User: A tryptophan lies among the aliphatic side chains of a helical site on FliS, the flagellar export chaperone of Desulfuribacillus alkaliarsenatis. How does this 65-residue minibinder meet it?

Target: MKPEEITLLLYQALTKNIEDSIQAIKRKDFGKANQKLQRSNEIVERLGVGINYEAGVIADQLHVLYNYMSDKLFQANVRKDIETCEEVLKITNRIADGWIQSMASHKSGSKLNQAIKKKSSYEEQLDFNMENDKAGYKKSI

Starting binder: MSEEEKRLLNIYRGFMKAFVEILKDEGDTLDPKEVEIIKSLIKSLAEYAGDDPEIRKAYEEFLKQ

Structure prediction before any mutation:
């Protein structure tokens, strides 16, 4: 899987896990909320590890953004605070949408559009890729 | 342009569009620290890849805000 496709799947997985955590908090399933927010932080960490060092100043500033998001998700988990979850979700959704639109502008994105539409399986793909790519996941975003 | 450079440019286009739209739509409600982080990313993307027409257009939209 290409780096840009992995990055999109990570953003989509992050979105899904945060959404699931909000629903879990609303139904007072705090065990599930904790699980989903911990998974969300793992995904943010993987986004940070994948930053392309050739990006220079942009890479440093992406680390700052990802660290800020991680701190917010940690706070949300400690407090079970839906509002803080929603703040991070807004940023994540906008990034994912911009990414999808940028990739679709290639006009040769029919294969990519099919992969995006299969996002119900993306968590399975991420777990497989994370398990197999853990040692070699140094490529850029 | 190489295939890797094309992929990286598309990544930067996606980030640039997202960051400019976040500030446009949510800038009044976001934490000021978050706004400053995103503004810094927009400026760095414009400096790094501002020769790209899509990135330059998004940066010009940001400046109108």
């Amino acid at each position: 899987m290409k780096p840009e496709e992995i990055t999109l799947l990570l953003y989509q997985a992050l979105t899904k896990n945060i959404e699931d955590s909000i629903q879990a908090i609303k139904r007072k399933d705090f065990g599930k909320a904790n699980q989903k927010l911990q998974r969300s932080n793992e995904i943010v960490e993987r986004l940070g590890v994948g930053i392309n060092y050739e990006a220079g100043v942009i890479a440093d500033q992406l680390h700052v953004l990802y660290n800020y998001m991680s701190d917010k998700l940690f706070q949300a988990n400690v407090r079970k605070d839906i509002e803080t979850c929603e703040e991070v979700l807004k940023i994540t959704n906008r990034i994912a949408d911009g990414w999808i639109q940028s990739m679709a502008s290639h006009k040769s994105g029919s294969k990519l559009n099919q992969a995006i539409k299969k996002k119900s399986s993306y968590e399975e793909q991420l777990d497989f890729n994370m398990e197999n790519d853990k040692a070699g996941y140094k490529k850029s975003i | 342009m190489s295939e890797e450079e094309k992929r990286l440019l598309n990544i930067y286009r996606g980030f640039m569009k997202a960051f400019v739209e976040i500030l446009k739509d949510e800038g009044d409600t976001l934490d000021p620290k978050e706004v400053e982080i995103i503004k810094s990313l927009i400026k760095s993307l414009a400096e790094y890849a501002g020769d790209d027409p899509e990135i330059r257009k998004a940066y010009e939209e940001f400046l109108k805000q």

Advisor: Every structure and outcome here comes from computation, with no affinity measured. On the binder's first helix, Ile11 and Phe15 touch that tryptophan, target Trp99, while Asp25 and Glu26 pair with target Arg94 and Lys90. The second helix lays Ile37 and Leu41 around target Leu65.

User: What does p.Ile37Met + p.Ser40Tyr + p.Ser44Met do?

Advisor: Predicted affinity falls sharply. Originally, Ile37 rests against target Val64, Leu65 and Tyr68, and both serines hydrogen-bond to target Gln61. The variant cannot be placed reliably, so crowding along the second helix is only a guess.

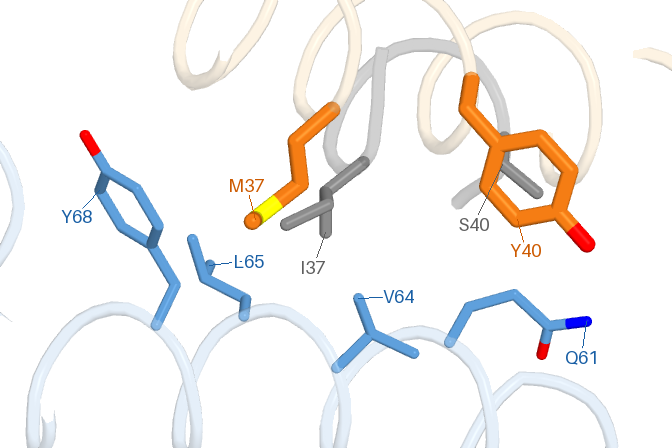
Substitutions p.Ile37Met + p.Ser40Tyr near target Gln61 and Tyr68, with old side chains gray, new ones orange and target residues blue. Each close-up shows one of several predicted models, with close polar atoms joined by dashes; the text follows the consensus of the predictions, so the two can differ.

User: And p.Phe15Tyr + p.Glu34Ala + p.Ser44Gln?

Advisor: This is a better predicted binder and becomes the current lead. Tyr15 keeps target Leu62, Ile95 and Trp99 but leaves target Tyr11. Gln44 touches target Gln61 without the serine's hydrogen bond. Ala34 stays against target Tyr68 and removes a negative charge near target Glu87, plausibly easing repulsion, though no substitution is isolated.

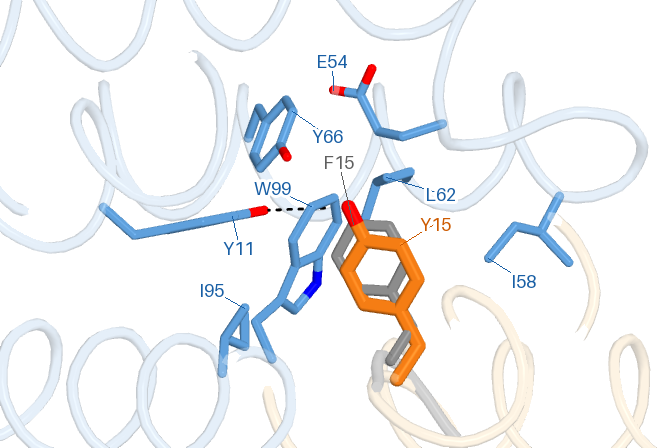
Substitution p.Phe15Tyr among target Tyr11, Leu62, Ile95 and Trp99.

User: How does p.Ile22Lys + p.Gln44Leu fare?

Advisor: It is a large predicted loss. Lys22 retains contact with target Ile91 and Arg94 but also meets target Lys90, whose polar bonds to binder Glu26 and Thr29 disappear. A positive charge probably suits this basic patch poorly. Meanwhile, binder position 44 shifts from target Gln61 to Ile58.

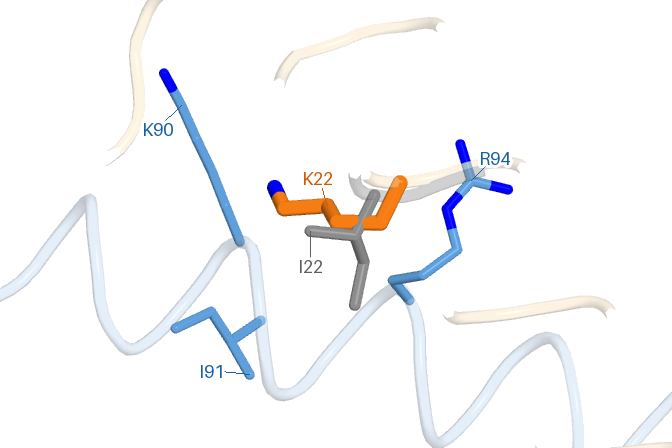
Substitution p.Ile22Lys beside target Lys90, Ile91 and Arg94.

User: What about p.Tyr12Phe + p.Glu26Lys + p.Leu45Ala?

Advisor: The variant is predicted to bind worse. Phe12 lacks the hydroxyl that bonds to the backbone of target Ala55 and Val57, Lys26 forfeits the salt bridge to target Lys90, and Ala45 hardly reaches target Ile58. Any of these could contribute.

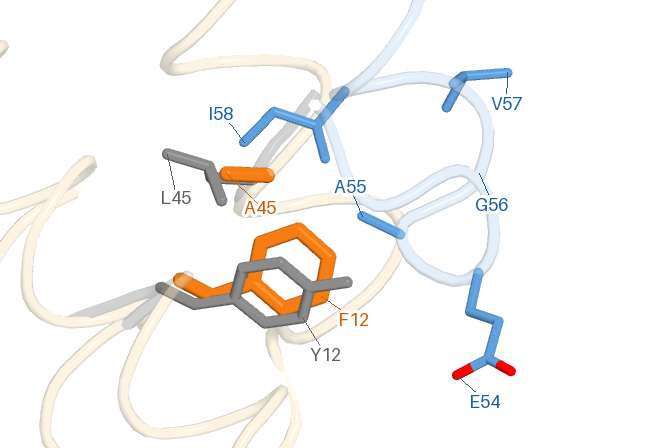
Substitutions p.Tyr12Phe + p.Leu45Ala near target Ala55, Val57 and Ile58.

User: And p.Lys6Met + p.Ile11Leu + p.Ala34Glu?

Advisor: The calculation disfavors it. Met6 gains fuller contact with target His106, while Leu11 keeps target Glu54 and Trp99 but loses target Glu4. Glu34 restores the negative charge beside target Glu87, which may explain part of the decline.

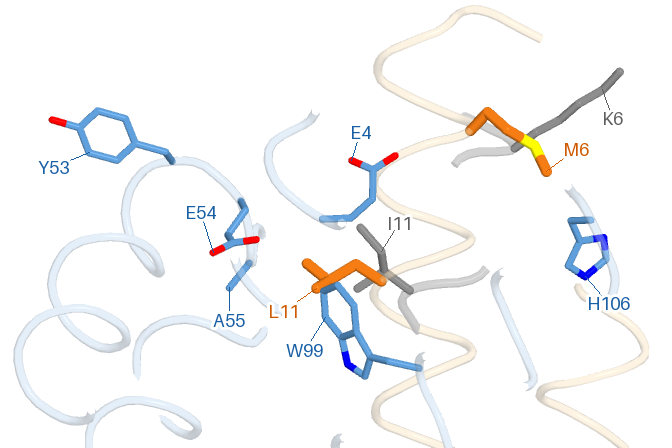
Substitutions p.Lys6Met + p.Ile11Leu with target Glu4, Glu54, Trp99 and His106.

User: What comes of p.Arg7Ile + p.Asp25Glu?

Advisor: Predicted affinity is about unchanged, and the current lead stays. The first helix gives up salt bridges from Arg7 to target Glu4 and from Asp25 to target Arg94. They may be dispensable, or removing Arg7's charge near target Lys2 may compensate.

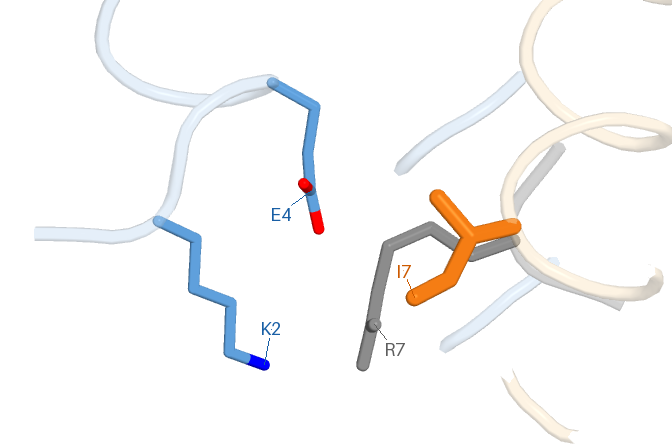
Substitution p.Arg7Ile near target Lys2 and Glu4.

User: And p.Asn10Gly + p.Leu41Gly?

Advisor: This is a poorer predicted binder. Asn10's hydrogen bonds to target Ser102 and His106 vanish, as does Leu41's fit among target Ile58, Gln61, Leu62 and Leu65. Glycine has no side chain to fill the space and may also loosen both helices.

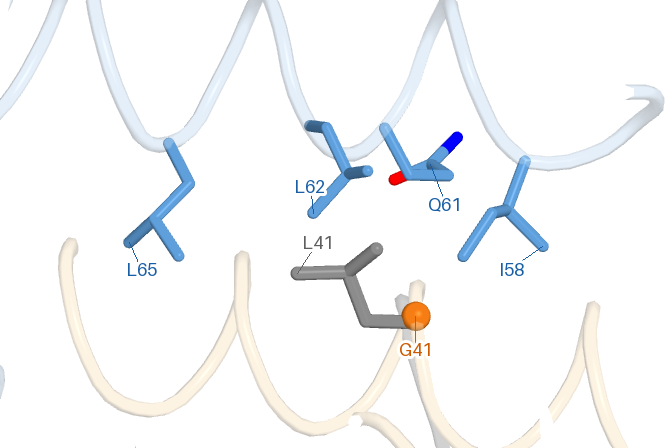
Substitution p.Leu41Gly facing target Ile58, Gln61, Leu62 and Leu65.

User: What does p.Lys24Arg + p.Thr29Ser do?

Advisor: It brings a predicted gain, and both substitutions carry forward. The contacts do not explain why. Ser29, ending the first helix, keeps threonine's hydrogen bond to target Lys90, and Arg24 approaches the like-charged target Arg94, where lysine had no lasting contact.

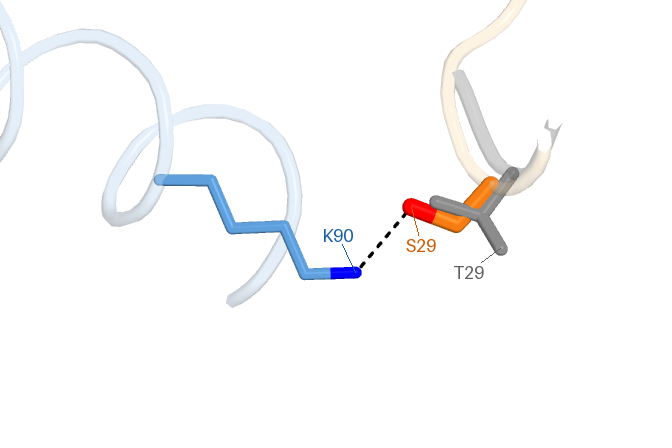
Substitution p.Thr29Ser beside target Lys90.

User: How about p.Arg7Asn + p.Leu41Arg?

Advisor: It is strongly disfavored by the calculation, which finds no dependable arrangement for the complex. Since losing Arg7's salt bridge is tolerated in an earlier variant, the likelier cause is a charge entering Leu41's largely hydrophobic seat by target Leu62 and Leu65.

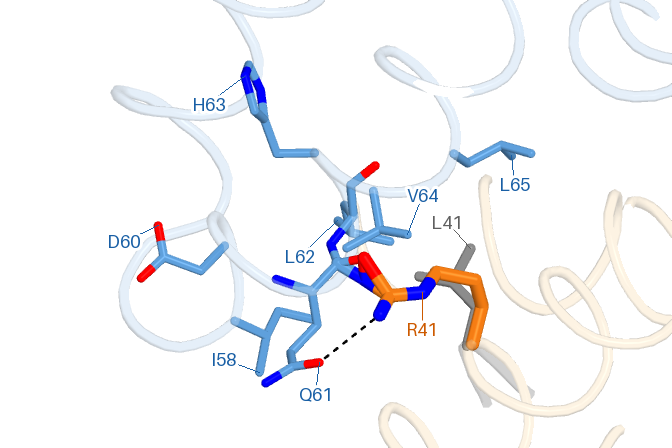
Substitution p.Leu41Arg with target Ile58, Gln61, Leu62 and Leu65.

User: And p.Ile22Ala + p.Ile37Leu + p.Ile38Val?

Advisor: Predicted affinity falls steeply. Ala22 no longer reaches target Ile91, and Val38 loses a glancing contact with target Leu65. Leu37 keeps isoleucine's partners, so lost hydrophobic bulk at binder position 22 is a reasonable suspect, although leucine's different shape could also matter.

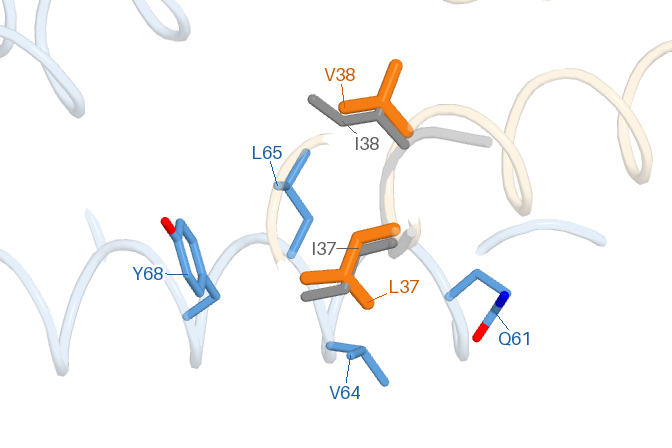
Substitutions p.Ile37Leu + p.Ile38Val near target Val64, Leu65 and Tyr68.

User: What happens with p.Leu30Gln + p.Ile38His?

Advisor: The variant is predicted to bind far worse. Leu30, in the binder's loop, leans on target Glu87, and Ile38 grazes target Leu65; neither replacement holds a contact. Distant binder Asn10 also loses its hydrogen bonds, suggesting that these more polar residues shift how the helices sit.

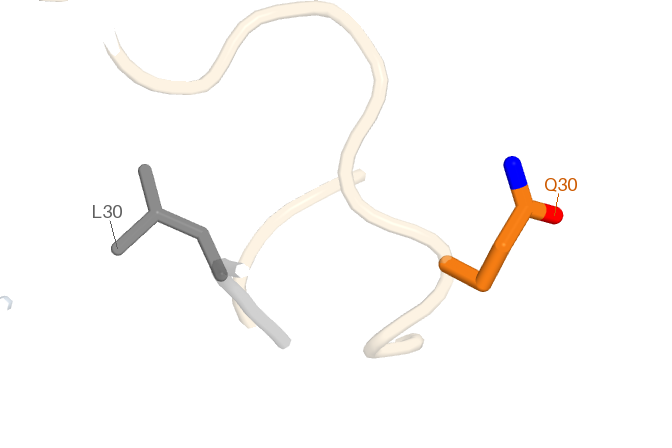
Substitution p.Leu30Gln, with the old binder overlaid on the new pose and no target residue near enough to draw.

User: And p.Leu41Met + p.Leu45Ala?

Advisor: The prediction is essentially level, so neither is kept. Met41 retains target Gln61, Leu62 and Leu65 and adds a backbone hydrogen bond with that glutamine, though both positions let go of target Ile58. Flexible, nonpolar methionine seems an adequate stand-in for leucine.

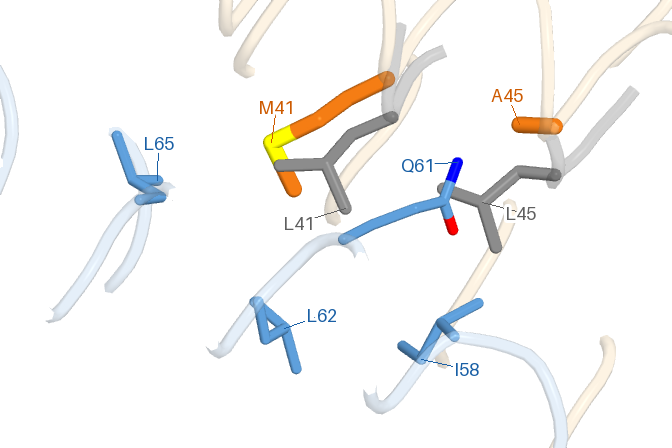
Substitutions p.Leu41Met + p.Leu45Ala against target Ile58, Gln61, Leu62 and Leu65.

User: What about p.Lys17Pro + p.Glu26Asp + p.Ile42Leu?

Advisor: The result is a much poorer predicted binder. Pro17 loses lysine's hydrogen bond to target Gln101, Asp26 pairs with target Arg94 instead of Lys90, and binder position 42 remains off the interface. Proline may well distort the first helix, but its effect is not isolated.

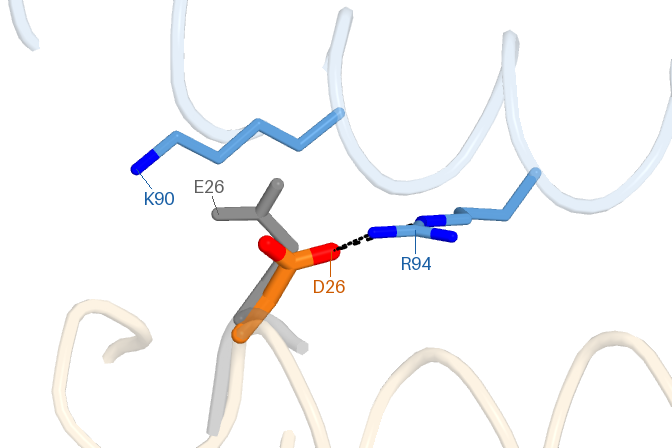
Substitution p.Glu26Asp with target Lys90 and Arg94.

User: And p.Arg13Lys + p.Ala34Met?

Advisor: Predicted binding holds about steady, leaving the current lead in place. Binder position 13 stays at the fringe, while Met34 keeps target Tyr68 and adds Ile91. There appears to be room for a longer uncharged side chain, without evident benefit.

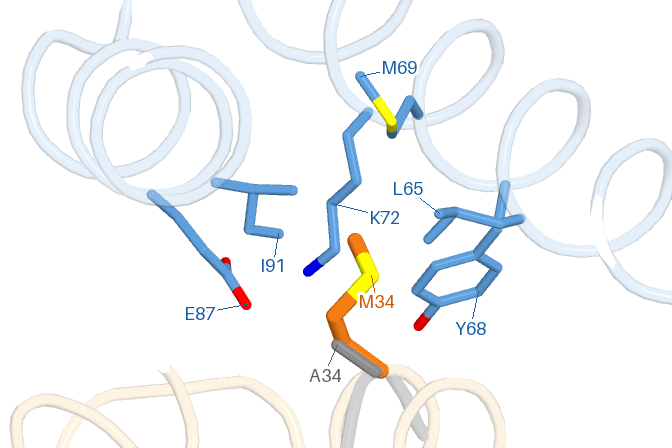
Substitution p.Ala34Met near target Tyr68, Glu87 and Ile91.

User: How does p.Arg13Thr + p.Ser29Asp + p.Leu30His fare?

Advisor: It is a predicted loss. None of the new residues engages the target consistently, so Ser29's hydrogen bond to target Lys90 and Leu30's contact with target Glu87 are gone. An acid placed near a lysine does not guarantee a salt bridge.

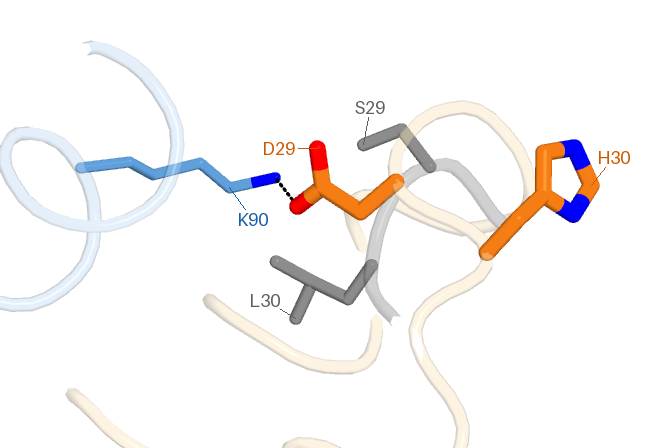
Substitutions p.Ser29Asp + p.Leu30His near target Lys90, with the old binder overlaid on the new pose.

User: And p.Ile37Thr + p.Leu45Val?

Advisor: The calculation heavily disfavors it. Thr37 keeps target Val64 and Leu65 but loses Tyr68, while Val45 still touches target Ile58. Binder Phe19 also parts from target Leu65 and Ile95. Because alanine at binder position 45 is tolerated alongside Met41, the smaller, polar Thr37 is the likelier cause.

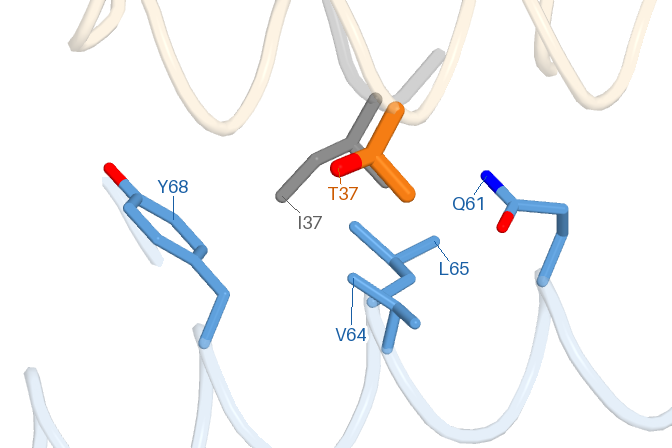
Substitution p.Ile37Thr facing target Val64, Leu65 and Tyr68.

User: What does p.Tyr15Glu + p.Ala34Leu + p.Glu54Phe do?

Advisor: Predicted affinity falls a long way. Tyr15's ring lies among target Ile58, Leu62, Ile95 and Trp99, a patch that Glu15 only skims. Leu34 still meets target Tyr68, and binder position 54, on the third helix, stays clear of the target. Trading an aromatic ring for a charge in hydrophobic surroundings probably dominates.

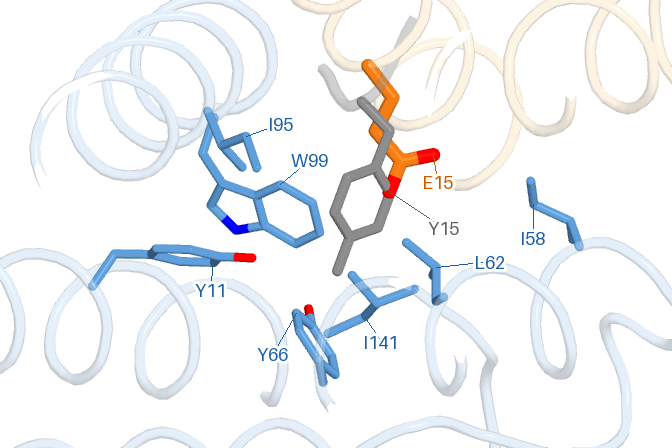
Substitution p.Tyr15Glu among target Ile58, Leu62, Ile95 and Trp99.

User: And p.Glu21Lys + p.Glu26His?

Advisor: There is little predicted change, and the current lead stands. Glu21's salt bridge to target Arg94 and Glu26's to target Lys90 both go, although His26 still lies against that lysine. These charge pairs may contribute little, perhaps because water competes for them.

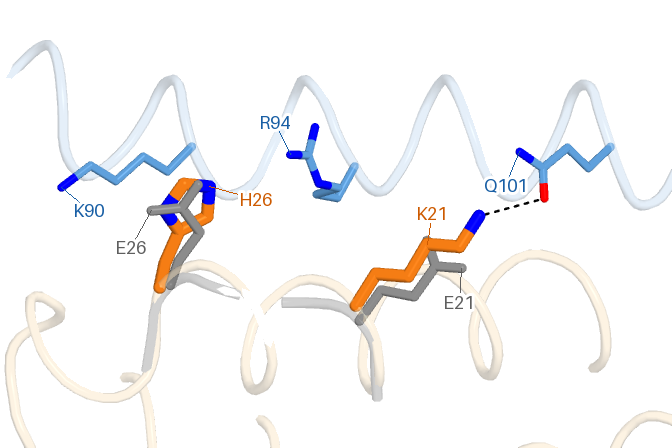
Substitutions p.Glu21Lys + p.Glu26His near target Lys90, Arg94 and Gln101.

User: What about p.Ile11Asn + p.Ala58Leu?

Advisor: The variant is favored by the calculation and becomes the current lead. Asn11 preserves isoleucine's contact with target Trp99 and adds hydrogen bonds to the side chain and backbone of target Glu54. Binder Arg7 also gains hydrogen bonds to target Tyr53. This polar network plausibly helps, though Leu58, off the interface on the binder's third helix, could act indirectly.

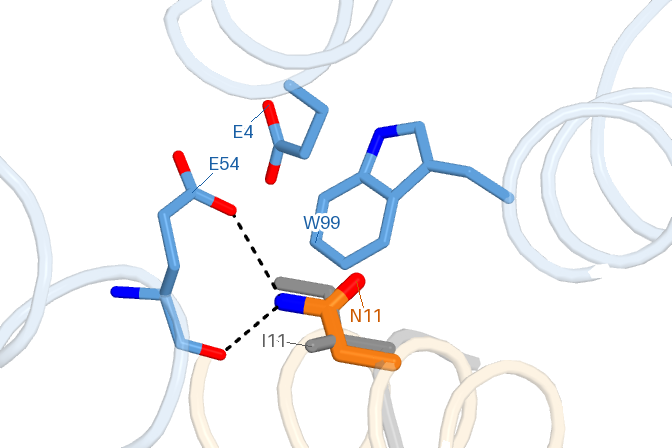
Substitution p.Ile11Asn with target Glu4, Glu54 and Trp99.

User: Which design is best overall?

Advisor: That variant is, and it is predicted to bind far better than the start, with a confidently modelled interface. It carries p.Ile11Asn + p.Phe15Tyr + p.Lys24Arg + p.Thr29Ser + p.Glu34Ala + p.Ser44Gln + p.Ala58Leu.

Final binder: MSEEEKRLLNNYRGYMKAFVEILRDEGDSLDPKAVEIIKSLIKQLAEYAGDDPEIRKLYEEFLKQ

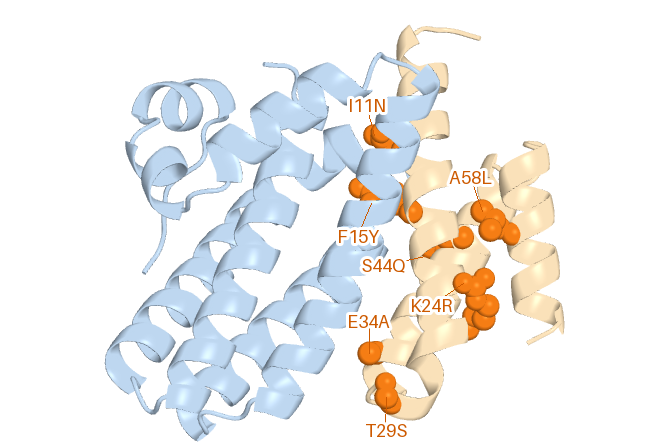
The final complex, with the target pale blue, the binder pale orange and side chains that differ from the start as orange spheres.

User: What does this target want from a binder?

Advisor: The predictions favor a hydrophobic center edged with hydrogen bonds, though substitutions come in groups, so individual roles are inferred. The center takes an aromatic ring at binder position 15 against target Leu62 and Trp99, isoleucines at 22 and 37 against target Ile91 and Tyr68 respectively, and leucine or methionine at 41 by target Leu65.

Around it, the favored design uses Asn10 to bond with target Ser102 and His106, Asn11 and Tyr12 to hold the target backbone between Glu54 and Val57, and Ser29 to reach target Lys90. It keeps Leu30 in its loop and an uncharged residue at 34, where alanine suffices. Individual salt bridges appear more negotiable.

The predictions argue against charges at binder positions 15, 22 and 41, an acid at 34 beside target Glu87, shrinking the central side chains, and glycine or proline within the contacting helices.